# Designing a minibinder against a bacterial DUF1877 family protein

Target sequence: MECPRLTRIRSGGRRSAPSNCRQSWRPKRRRHVTCTRKTTMSMIGNFLQITPEQLEAMHADPALVTKTLYPEDVDRYPGIDVDKAWQAIHFLLVGDPWKGDGPLALAVLNGPEIGDDAGYGPATYLTPEEVRDVAAALEPITPEQLGQRFDPTAMMAQQIYPEIWDEDDEEELIEYITEGYQEVRSYYLDAAAKGNAMLKYVN

Starting binder sequence: MIKVRLFDPREGEEWSFKVTEEELKELIEDYEEDVEDEEDLANLELFLDVYNFVQEMKEEGKKFKMGPVKVGGESYILIVSL

Structure prediction before any mutation:
């Protein structure tokens, strides 16, 4: 089975050729892939502070990452998340959808990979020193200041996940971002004060 | 084996499949030879995007890459694992 057909109904008006001419006597010779389809999917941005000793153990045995992120007795999530706001927070901090330089670019995305796939890629980590650098860079940027950077036109043009930023209720969208940012900022300040490292992942 | 996931961020839908690099090259060749309609062109665009992700991943020494693509005029997030 081929991948699902991507219709052009909303793609600017290319129309199919008349089908009666295309059905005559030409067998398809193309190879096919078997596609699996899933619905009701989300990409959630997660953060988990860990001790320096835990990070060292994970370097020695990367399988420990998955066990730490997804413990078998799952009554509680061990870290925090910002729901779907992760790319918006990154973009408003850095001005790029994915990349960037310096500590602000390490707050939400980027950094070296560790362990197996955590959902949407392996986790990335920050050392205790890098956590301190990120916390110091985040501290002067209040949630209100980050919210003032909200730019729905730019965010839609840059395809910032989940591509909802030009919808009607701008104040709710800003609060969605800034509430998540408040949690991330506070979490980094707490981790820095404890001398902890950080794991970051999307699931 | 290359694991491919095409994620529609607006609808929360994902399509996935697996291919070897050799199979991917053969798919690209087959579609380039016989593009008949917009669906064929969109599939070719997808396979080319996957190929480009894989080449970039090899250059960077990475086993995972996620990023925006346009397929058939629509935006998606392409996710590739090696």
């Amino acid at each position: 089975m081929e991948c699902p057909r991507l219709t052009r109904i909303r793609s600017g008006g290319r129309r199919s050729a008349p089908s009666n001419c295309r059905q005559s006597w030409r067998p398809k010779r193309r190879r096919h892939v078997t596609c699996t389809r899933k619905t009701t999917m989300s990409m959630i941005g997660n953060f988990l502070q860990i001790t320096p000793e835990q990070l060292e153990a994970m370097h020695a045995d990367p399988a420990l990452v998955t066990k730490t992120l997804y413990p078998e007795d799952v009554d509680r999530y061990p870290g925090i998340d910002v729901d779907k706001a992760w790319q918006a927070i990154h973009f408003l901090l850095v001005g790029d959808p994915w990349k960037g330089d310096g500590p602000l670019a390490l707050a939400v995305l980027n950094g070296p990979e560790i362990g197996d796939d955590a959902g949407y890629g392996p986790a990335t980590y920050l050392t205790p020193e890098e956590v301190r650098d990120v916390a110091a860079a985040l501290e002067p940027i209040t949630p209100e200041q980050l919210g003032q950077r909200f730019d729905p036109t730019a965010m839609m043009a840059q395809q910032i996940y989940p591509e909802i930023w030009d919808e009607d209720d701008e104040e709710e969208l800003i609060e969605y971002i800034t509430e998540g940012y408040q949690e991330v900022r506070s979490y980094y300040l707490d981790a820095a004060a404890k001398g902890n490292a950080m794991l970051k992942y999307v699931n | 084996m290359i694991k491919v996931r095409l994620f529609d961020p607006r609808e929360g839908e994902e399509w996935s499949f697996k291919v070897t690099e050799e199979e991917l090259k053969e798919l690209i060749e087959d579609y380039e030879e016989d593009v008949e309609d917009e669906e064929d062109l969109a599939n070719l665009e997808l396979f080319l995007d996957v190929y480009n992700f894989v080449q970039e991943m090899k250059e960077e020494g990475k086993k995972f890459k996620m990023g925006p693509v346009k397929v058939g005029g629509e935006s998606y997030i392409l996710i590739v694992s090696l």

All structures and binding effects here are predictions from evaluating modelled interfaces, and none is measured.

## Design 1: N43Y + P68S

What happens when the starting binder takes a tyrosine in helix 2 and a serine in strand 3?

Result: Computed binding goes up sharply, and this becomes the working design. N43 only grazes the target's C3, whereas Y43 reaches further, lying against L6 and hydrogen bonding to the P4 backbone. P68 rests on the target's W98, while S68 hydrogen bonds to it and touches Q159. The binder's D8 also gains a salt bridge to target R8, and its E39 engages target L6. Serine's small hydroxyl group plausibly suits the tryptophan's ring NH, but either edit could supply the gain.

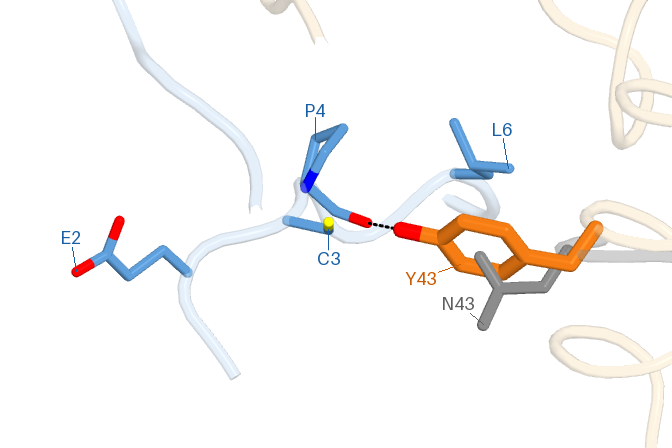
N43Y beside target E2, C3, P4 and L6, with the old side chain gray, the new one orange and target residues blue. Dashes in these pictures mark polar contacts in a single prediction; only those that persist from model to model count as bonds in the text.

## Design 2: E11Q + E74P

How does the binder fare with glutamine in the loop after strand 1 and proline in strand 4?

Result: The pair is computed to be unfavorable and is dropped. E11 brushes the target's R8 and E74 packs against it, but neither replacement keeps a steady contact. The binder also loses the D8 salt bridge and E39's hold on target L6, though its R10 pairs with target E163. Removing negative charge near an arginine may hurt, as may placing proline in a strand.

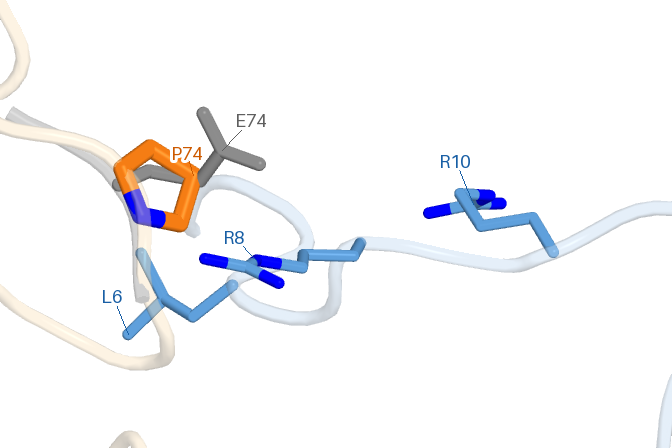
E74P with target L6, R8 and R10.

## Design 3: E14W + D30Y

What follows from replacing acids in strand 2 and helix 1 with aromatic residues?

Result: Computed binding goes down, so the working design stands. W14 keeps the backbone bond to target K38 and adds packing on K38, M41 and Y120. Y30 trades a hydrogen bond to the target's R31 backbone for one to R29, and lies against K28, R29 and R31. Binder S75 loses its bond to target Q159. The added packing does not explain the decline, though acids may suit these basic surroundings better than rings.

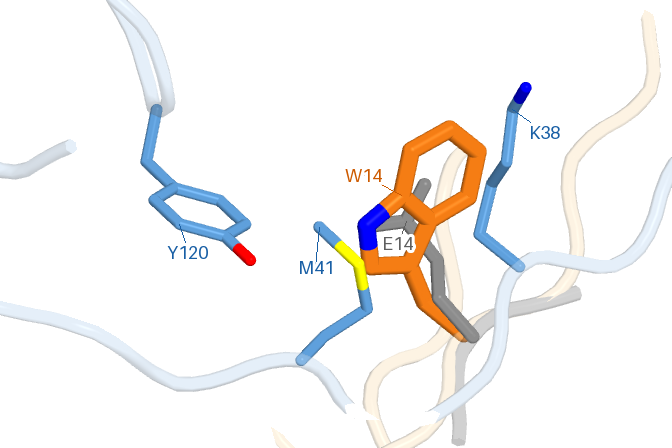
E14W with target K38, M41 and Y120.

## Design 4: K70I + I79M

What is the effect of isoleucine in strand 3 together with methionine in strand 4?

Result: This combination is computed to be favorable and becomes the working design, which now carries N43Y + P68S + K70I + I79M. I70 sits against the target's Q159, as the lysine does. M79 retains isoleucine's contact with target Y120 and also reaches M43. A longer, flexible side chain may fill this hydrophobic patch better, although its share cannot be separated from that of K70I.

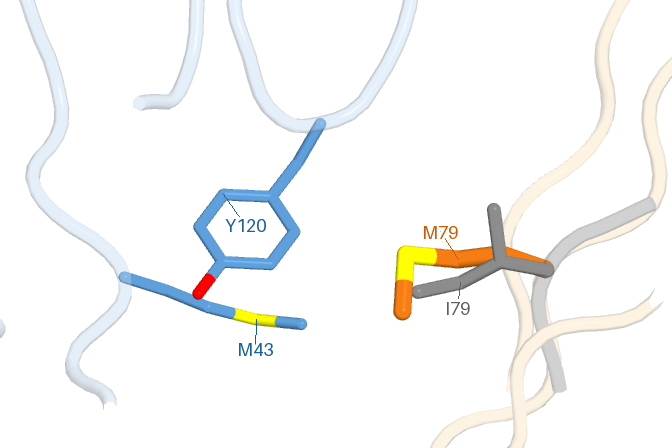
I79M with target M43 and Y120.

## Design 5: F17E + V71Q

How does the binder respond when hydrophobic residues in strands 2 and 3 turn polar?

Result: Computed binding goes down, and neither edit is kept. F17 covers the target's V33 and C35, but E17 meets W25 instead. V71 touches target L6, while Q71 finds no lasting partner. The binder shifts position, bringing its V4 and V19 onto target W25 and breaking the salt bridge between its E26 and target R31. The original nonpolar side chains probably help seat it.

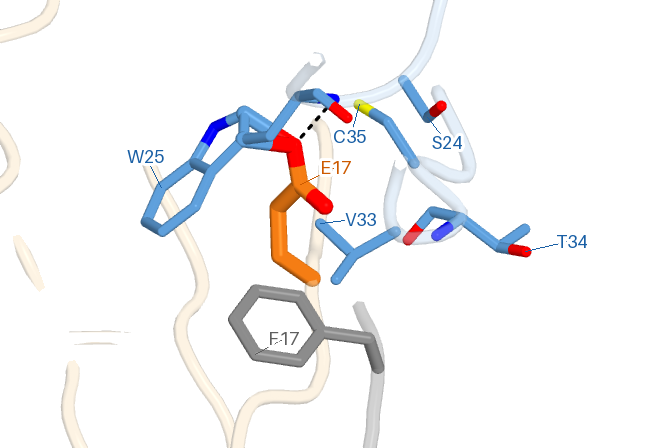
F17E with target W25, V33 and C35.

## Design 6: P9R + Y76R

What do arginines do in the loop after strand 1 and in strand 4?

Result: They are computed to be strongly unfavorable and are discarded. P9 nestles against the target's Y161 and E163. R9 gives up Y161 for a salt bridge with E163 and a hydrogen bond to the P162 backbone. R76 bonds to the backbone of target L6, which Y76 only skims. Binder E36 loses its salt bridge to target K28. The new polar contacts may not repay the loss of proline's rigidity or tyrosine's ring.

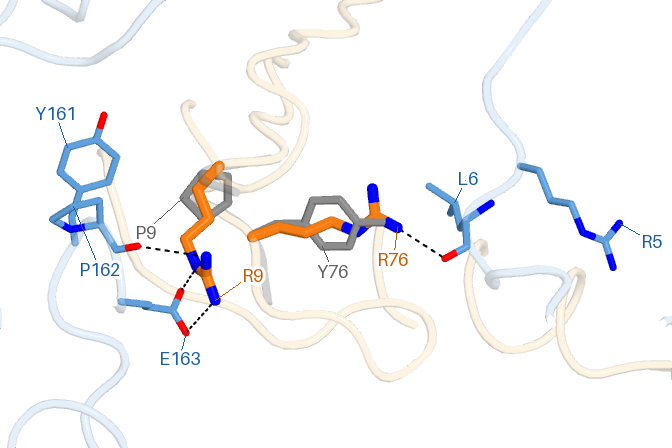
P9R + Y76R with target R5, L6, Y161, P162 and E163.

## Design 7: E39N + Y43K

What happens when helix 2 exchanges an acid for an amide and a tyrosine for a lysine?

Result: Computed binding is essentially unchanged, and the working design stays. N39 preserves E39's contact with target R5 and its bond to the L6 backbone, but loses the bonds to T7. K43 only grazes target E2, C3 and L6, giving up tyrosine's packing and its bond to P4. These contacts appear dispensable, hinting that S68 may matter more than Y43 in Design 1.

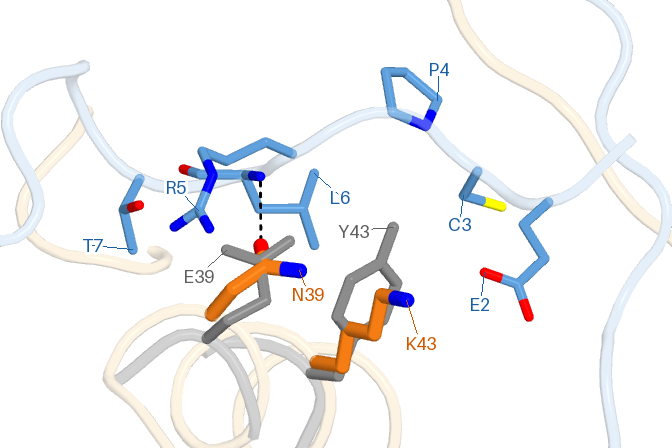
E39N + Y43K with the target stretch from E2 to T7.

## Design 8: F7Y + S68Y

How do tyrosines in strands 1 and 3 affect the design?

Result: Computed binding goes down steeply, so both are left out. F7 lies among the target's M41, M43 and Y161, whereas Y7 touches T40 and M43. Y68 packs on target W98 and Q159 and bonds to the Q159 backbone, but lacks serine's bond to W98. Binder G12 also loses its backbone pairing with target M41. A hydroxyl in the hydrophobic patch, extra bulk at 68, or both may disturb the fit.

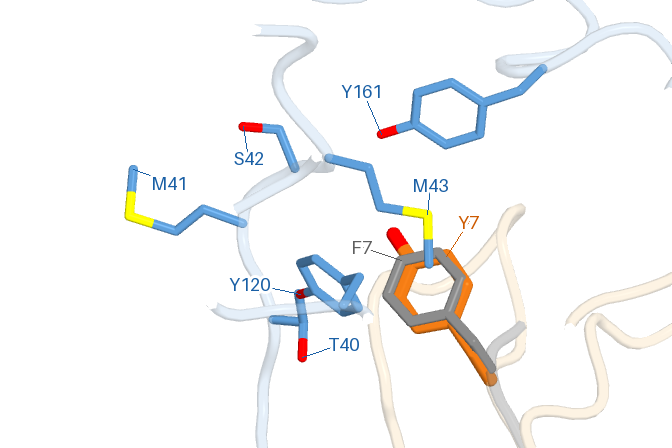
F7Y with target T40, M41, M43 and Y161.

## Design 9: R10I + V69A

What comes of isoleucine in the loop after strand 1 and alanine in strand 3?

Result: The edits are computed to be neutral and are not adopted. The binder's R10 has only glancing contact with target M156 and E163, and I10 has none that persists. A69 bonds to target Q159 just as V69 does. That bond uses the binder's backbone, which probably explains why a smaller side chain is tolerated.

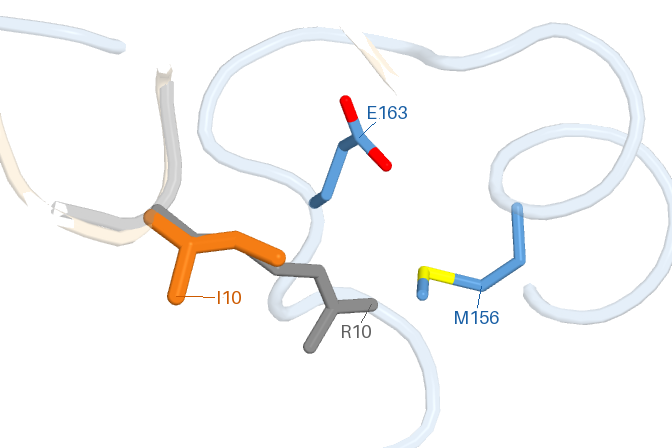
R10I with target M156 and E163.

## Design 10: D30E + E45S

What happens with a longer acid in helix 1 and a serine in helix 2?

Result: Computed binding holds level, leaving the working design in place. D30 lightly touches the target's R30 and R31. E30 makes a backbone hydrogen bond to R30 and leans on R31, while binder E26 stops packing there, so one contact may simply replace another. Neither residue at 45 steadily meets the target.

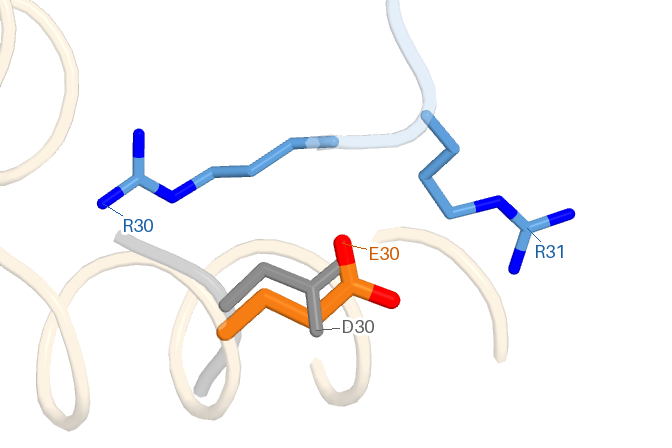
D30E with target R30 and R31.

## Design 11: P9H + Y76T

How does the binder fare with histidine in the loop after strand 1 and threonine in strand 4?

Result: The pair is computed to be unfavorable and is set aside. H9 keeps proline's contacts with target Y161 and E163, adds P162 and hydrogen bonds to E163. T76 bonds to target R5, replacing tyrosine's faint contacts with L6 and Q159. Despite gains elsewhere, binder G12 loses its backbone bond to target M41 and binder E13 leaves T39. Proline may shape the loop for this pairing, but positions 9 and 76 change together both here and in Design 6, so either could be responsible.

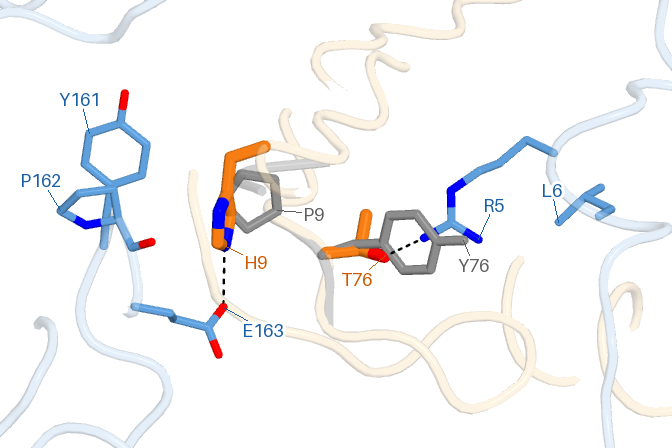
P9H + Y76T with target R5, L6, Y161, P162 and E163.

## Design 12: E36M + I70L

What is the effect of methionine in the loop before helix 2 and leucine in strand 3?

Result: Computed binding hardly moves, and the edits are not kept. M36 cannot form E36's salt bridge with target K28 and only brushes R26. L70 lies against target Q159 like isoleucine, and binder W15 picks up target C3. The salt bridge seems expendable, and either branched side chain appears to serve at 70.

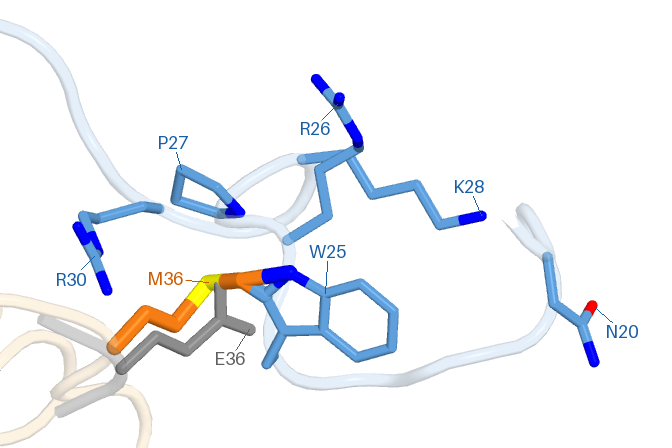
E36M with target R26, K28 and R30.

## Design 13: E36D + D37S

What happens when the loop before helix 2 takes a shorter acid and a serine?

Result: The change is computed to be neutral, so the working design remains. D36 still forms the salt bridge with target K28, and position 37 has no stable partner before or after. Binder W15 again reaches target C3. This loop appears to put little demand on its side chains.

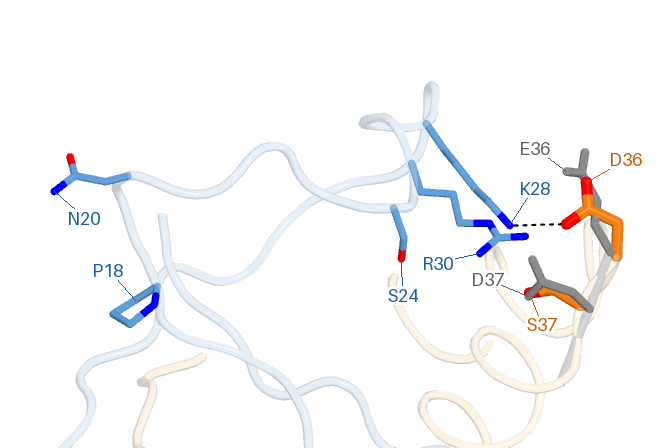
E36D + D37S with target S24, K28 and R30.

## Design 14: R5V + Y43S

How does the design respond to smaller residues in strand 1 and helix 2?

Result: Computed binding stays about level, and neither edit is carried forward. The binder's R5 packs on target Y120 and bonds to the G119 backbone, while V5 does neither. S43 keeps only target L6 among tyrosine's partners, and binder E39 loses its bonds to L6 and T7. New packing by binder F7 on target S42 and Y120 may compensate. Again, tyrosine at 43 looks optional.

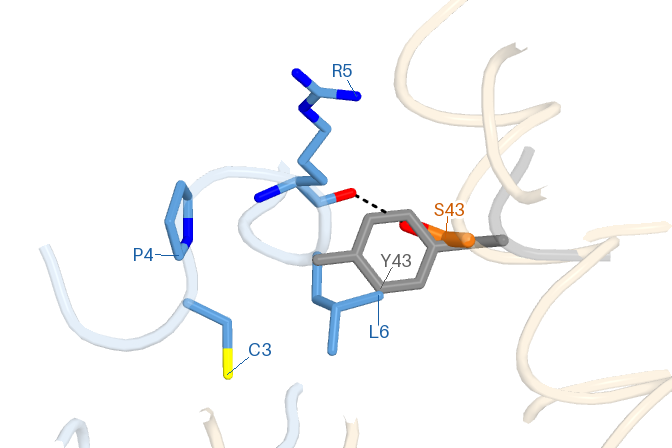
Y43S with target C3, P4, R5 and L6.

## Design 15: E38K + E39L

What follows when neighboring acids in helix 2 become lysine and leucine?

Result: The pair is computed to make little difference and is not adopted. Position 38 merely grazes the target, at T7 before and I9 after. L39 still touches target L6 but loses glutamate's hydrogen bonds. Binder A42 and V71 leave L6 and Y43 loses its bond to target P4, while binder W15 gains target C3 and C35. The target's N-terminal loop seems to accept several arrangements.

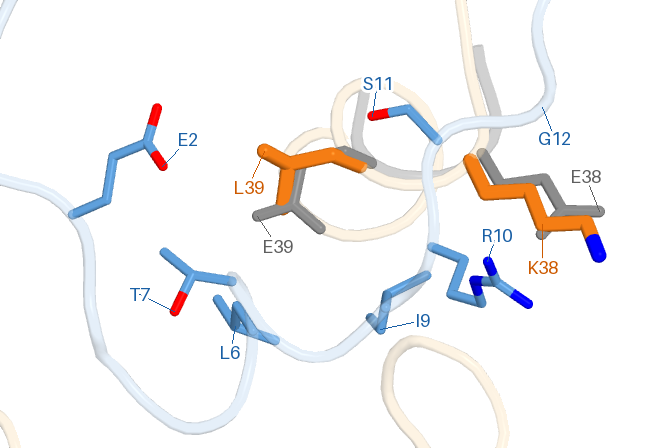
E38K + E39L with target L6, T7 and I9.

## Design 16: Y43Q + F64L

What happens when aromatic residues in helix 2 and strand 3 give way to glutamine and leucine?

Result: Computed binding goes down by a wide margin, and both edits are dropped. Q43 keeps target L6 but loses C3 and P4. F64 spans the target's Y120, G121 and P122, whereas L64 no longer reaches Y120. Since lysine and serine at 43 appear in neutral designs, losing the ring at 64 is the likelier cause, though that edit is not tested alone.

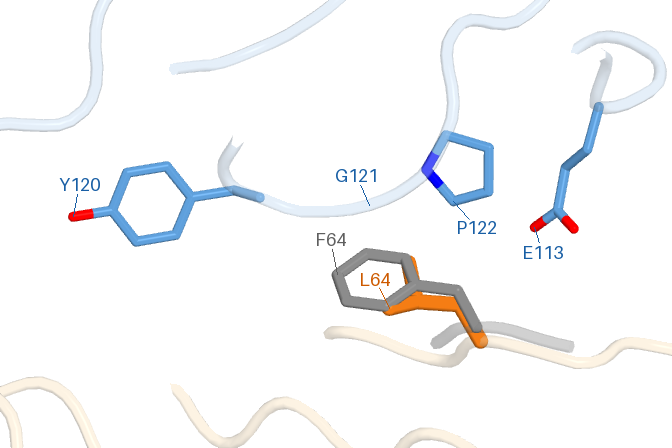
F64L with target Y120, G121 and P122.

## Design 17: V19A + M66Y

How does the binder fare with alanine in strand 2 and tyrosine in strand 3?

Result: These edits are computed to be highly unfavorable and are not kept. A19 loses valine's faint contact with target V33. M66 fits among the target's M43, W98 and Y120, but Y66 misses Y120, and binder M79 loses target M43. A rigid ring may crowd a site that methionine can bend into, though V19A could also loosen the binder's own fold.

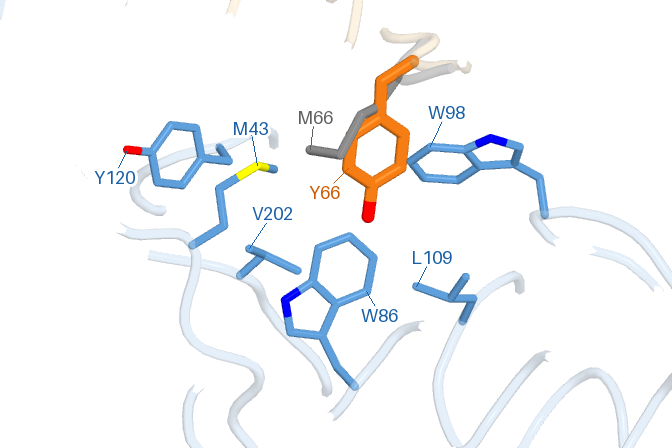
M66Y with target M43, W98 and Y120.

## The best design

Design 4, carrying N43Y + P68S + K70I + I79M, is the best overall. Its computed binding is far above that of the start, and its interface is predicted with confidence.

Final binder sequence: MIKVRLFDPREGEEWSFKVTEEELKELIEDYEEDVEDEEDLAYLELFLDVYNFVQEMKEEGKKFKMGSVIVGGESYILMVSL

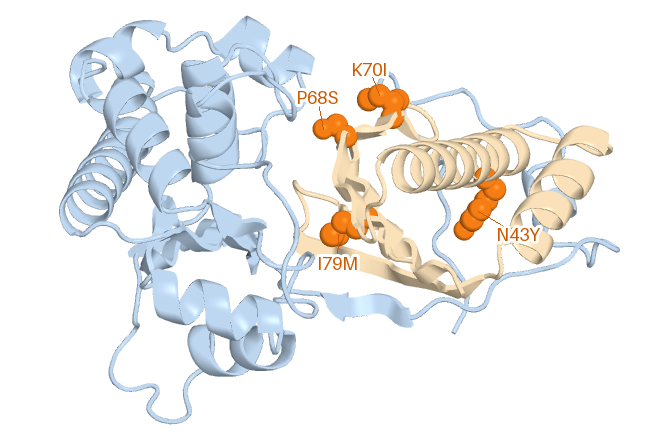
The whole final complex, with the target pale blue, the binder pale orange and side chains that differ from the start as orange spheres.

## What this target wants from a binder

The predictions favor close hydrophobic packing on the target's M41, M43, W98, Y120 and Y161. On the binder, that means phenylalanine at 7 and 64 and flexible methionine at 66 and 79. Beside this patch, they favor a small hydrogen-bonding serine at 68 for target W98, and isoleucine or leucine at 70 against target Q159. Because edits come in pairs, each single-position preference is an inference.

The modelled interface also rests on backbone pairing between binder G12, E14 and S16 and the target's T36 to M41 stretch. The predictions favor keeping binder P9 and Y76, along with nonpolar F17 and V71 against target V33, C35 and L6. Binder E13, E26, D34 and D40 complement the target's basic K28, R30, R31 and R37. Binder positions 5, 10, 36 to 39, 43, 45 and 69 appear more forgiving.

The predictions argue against tyrosine at 7, 66 or 68, a smaller side chain at 64, proline at 74, and aromatics in place of the acids at 14 and 30. Added contacts do not reliably raise computed binding, especially when the hydrophobic patch or the backbone pairing is disturbed.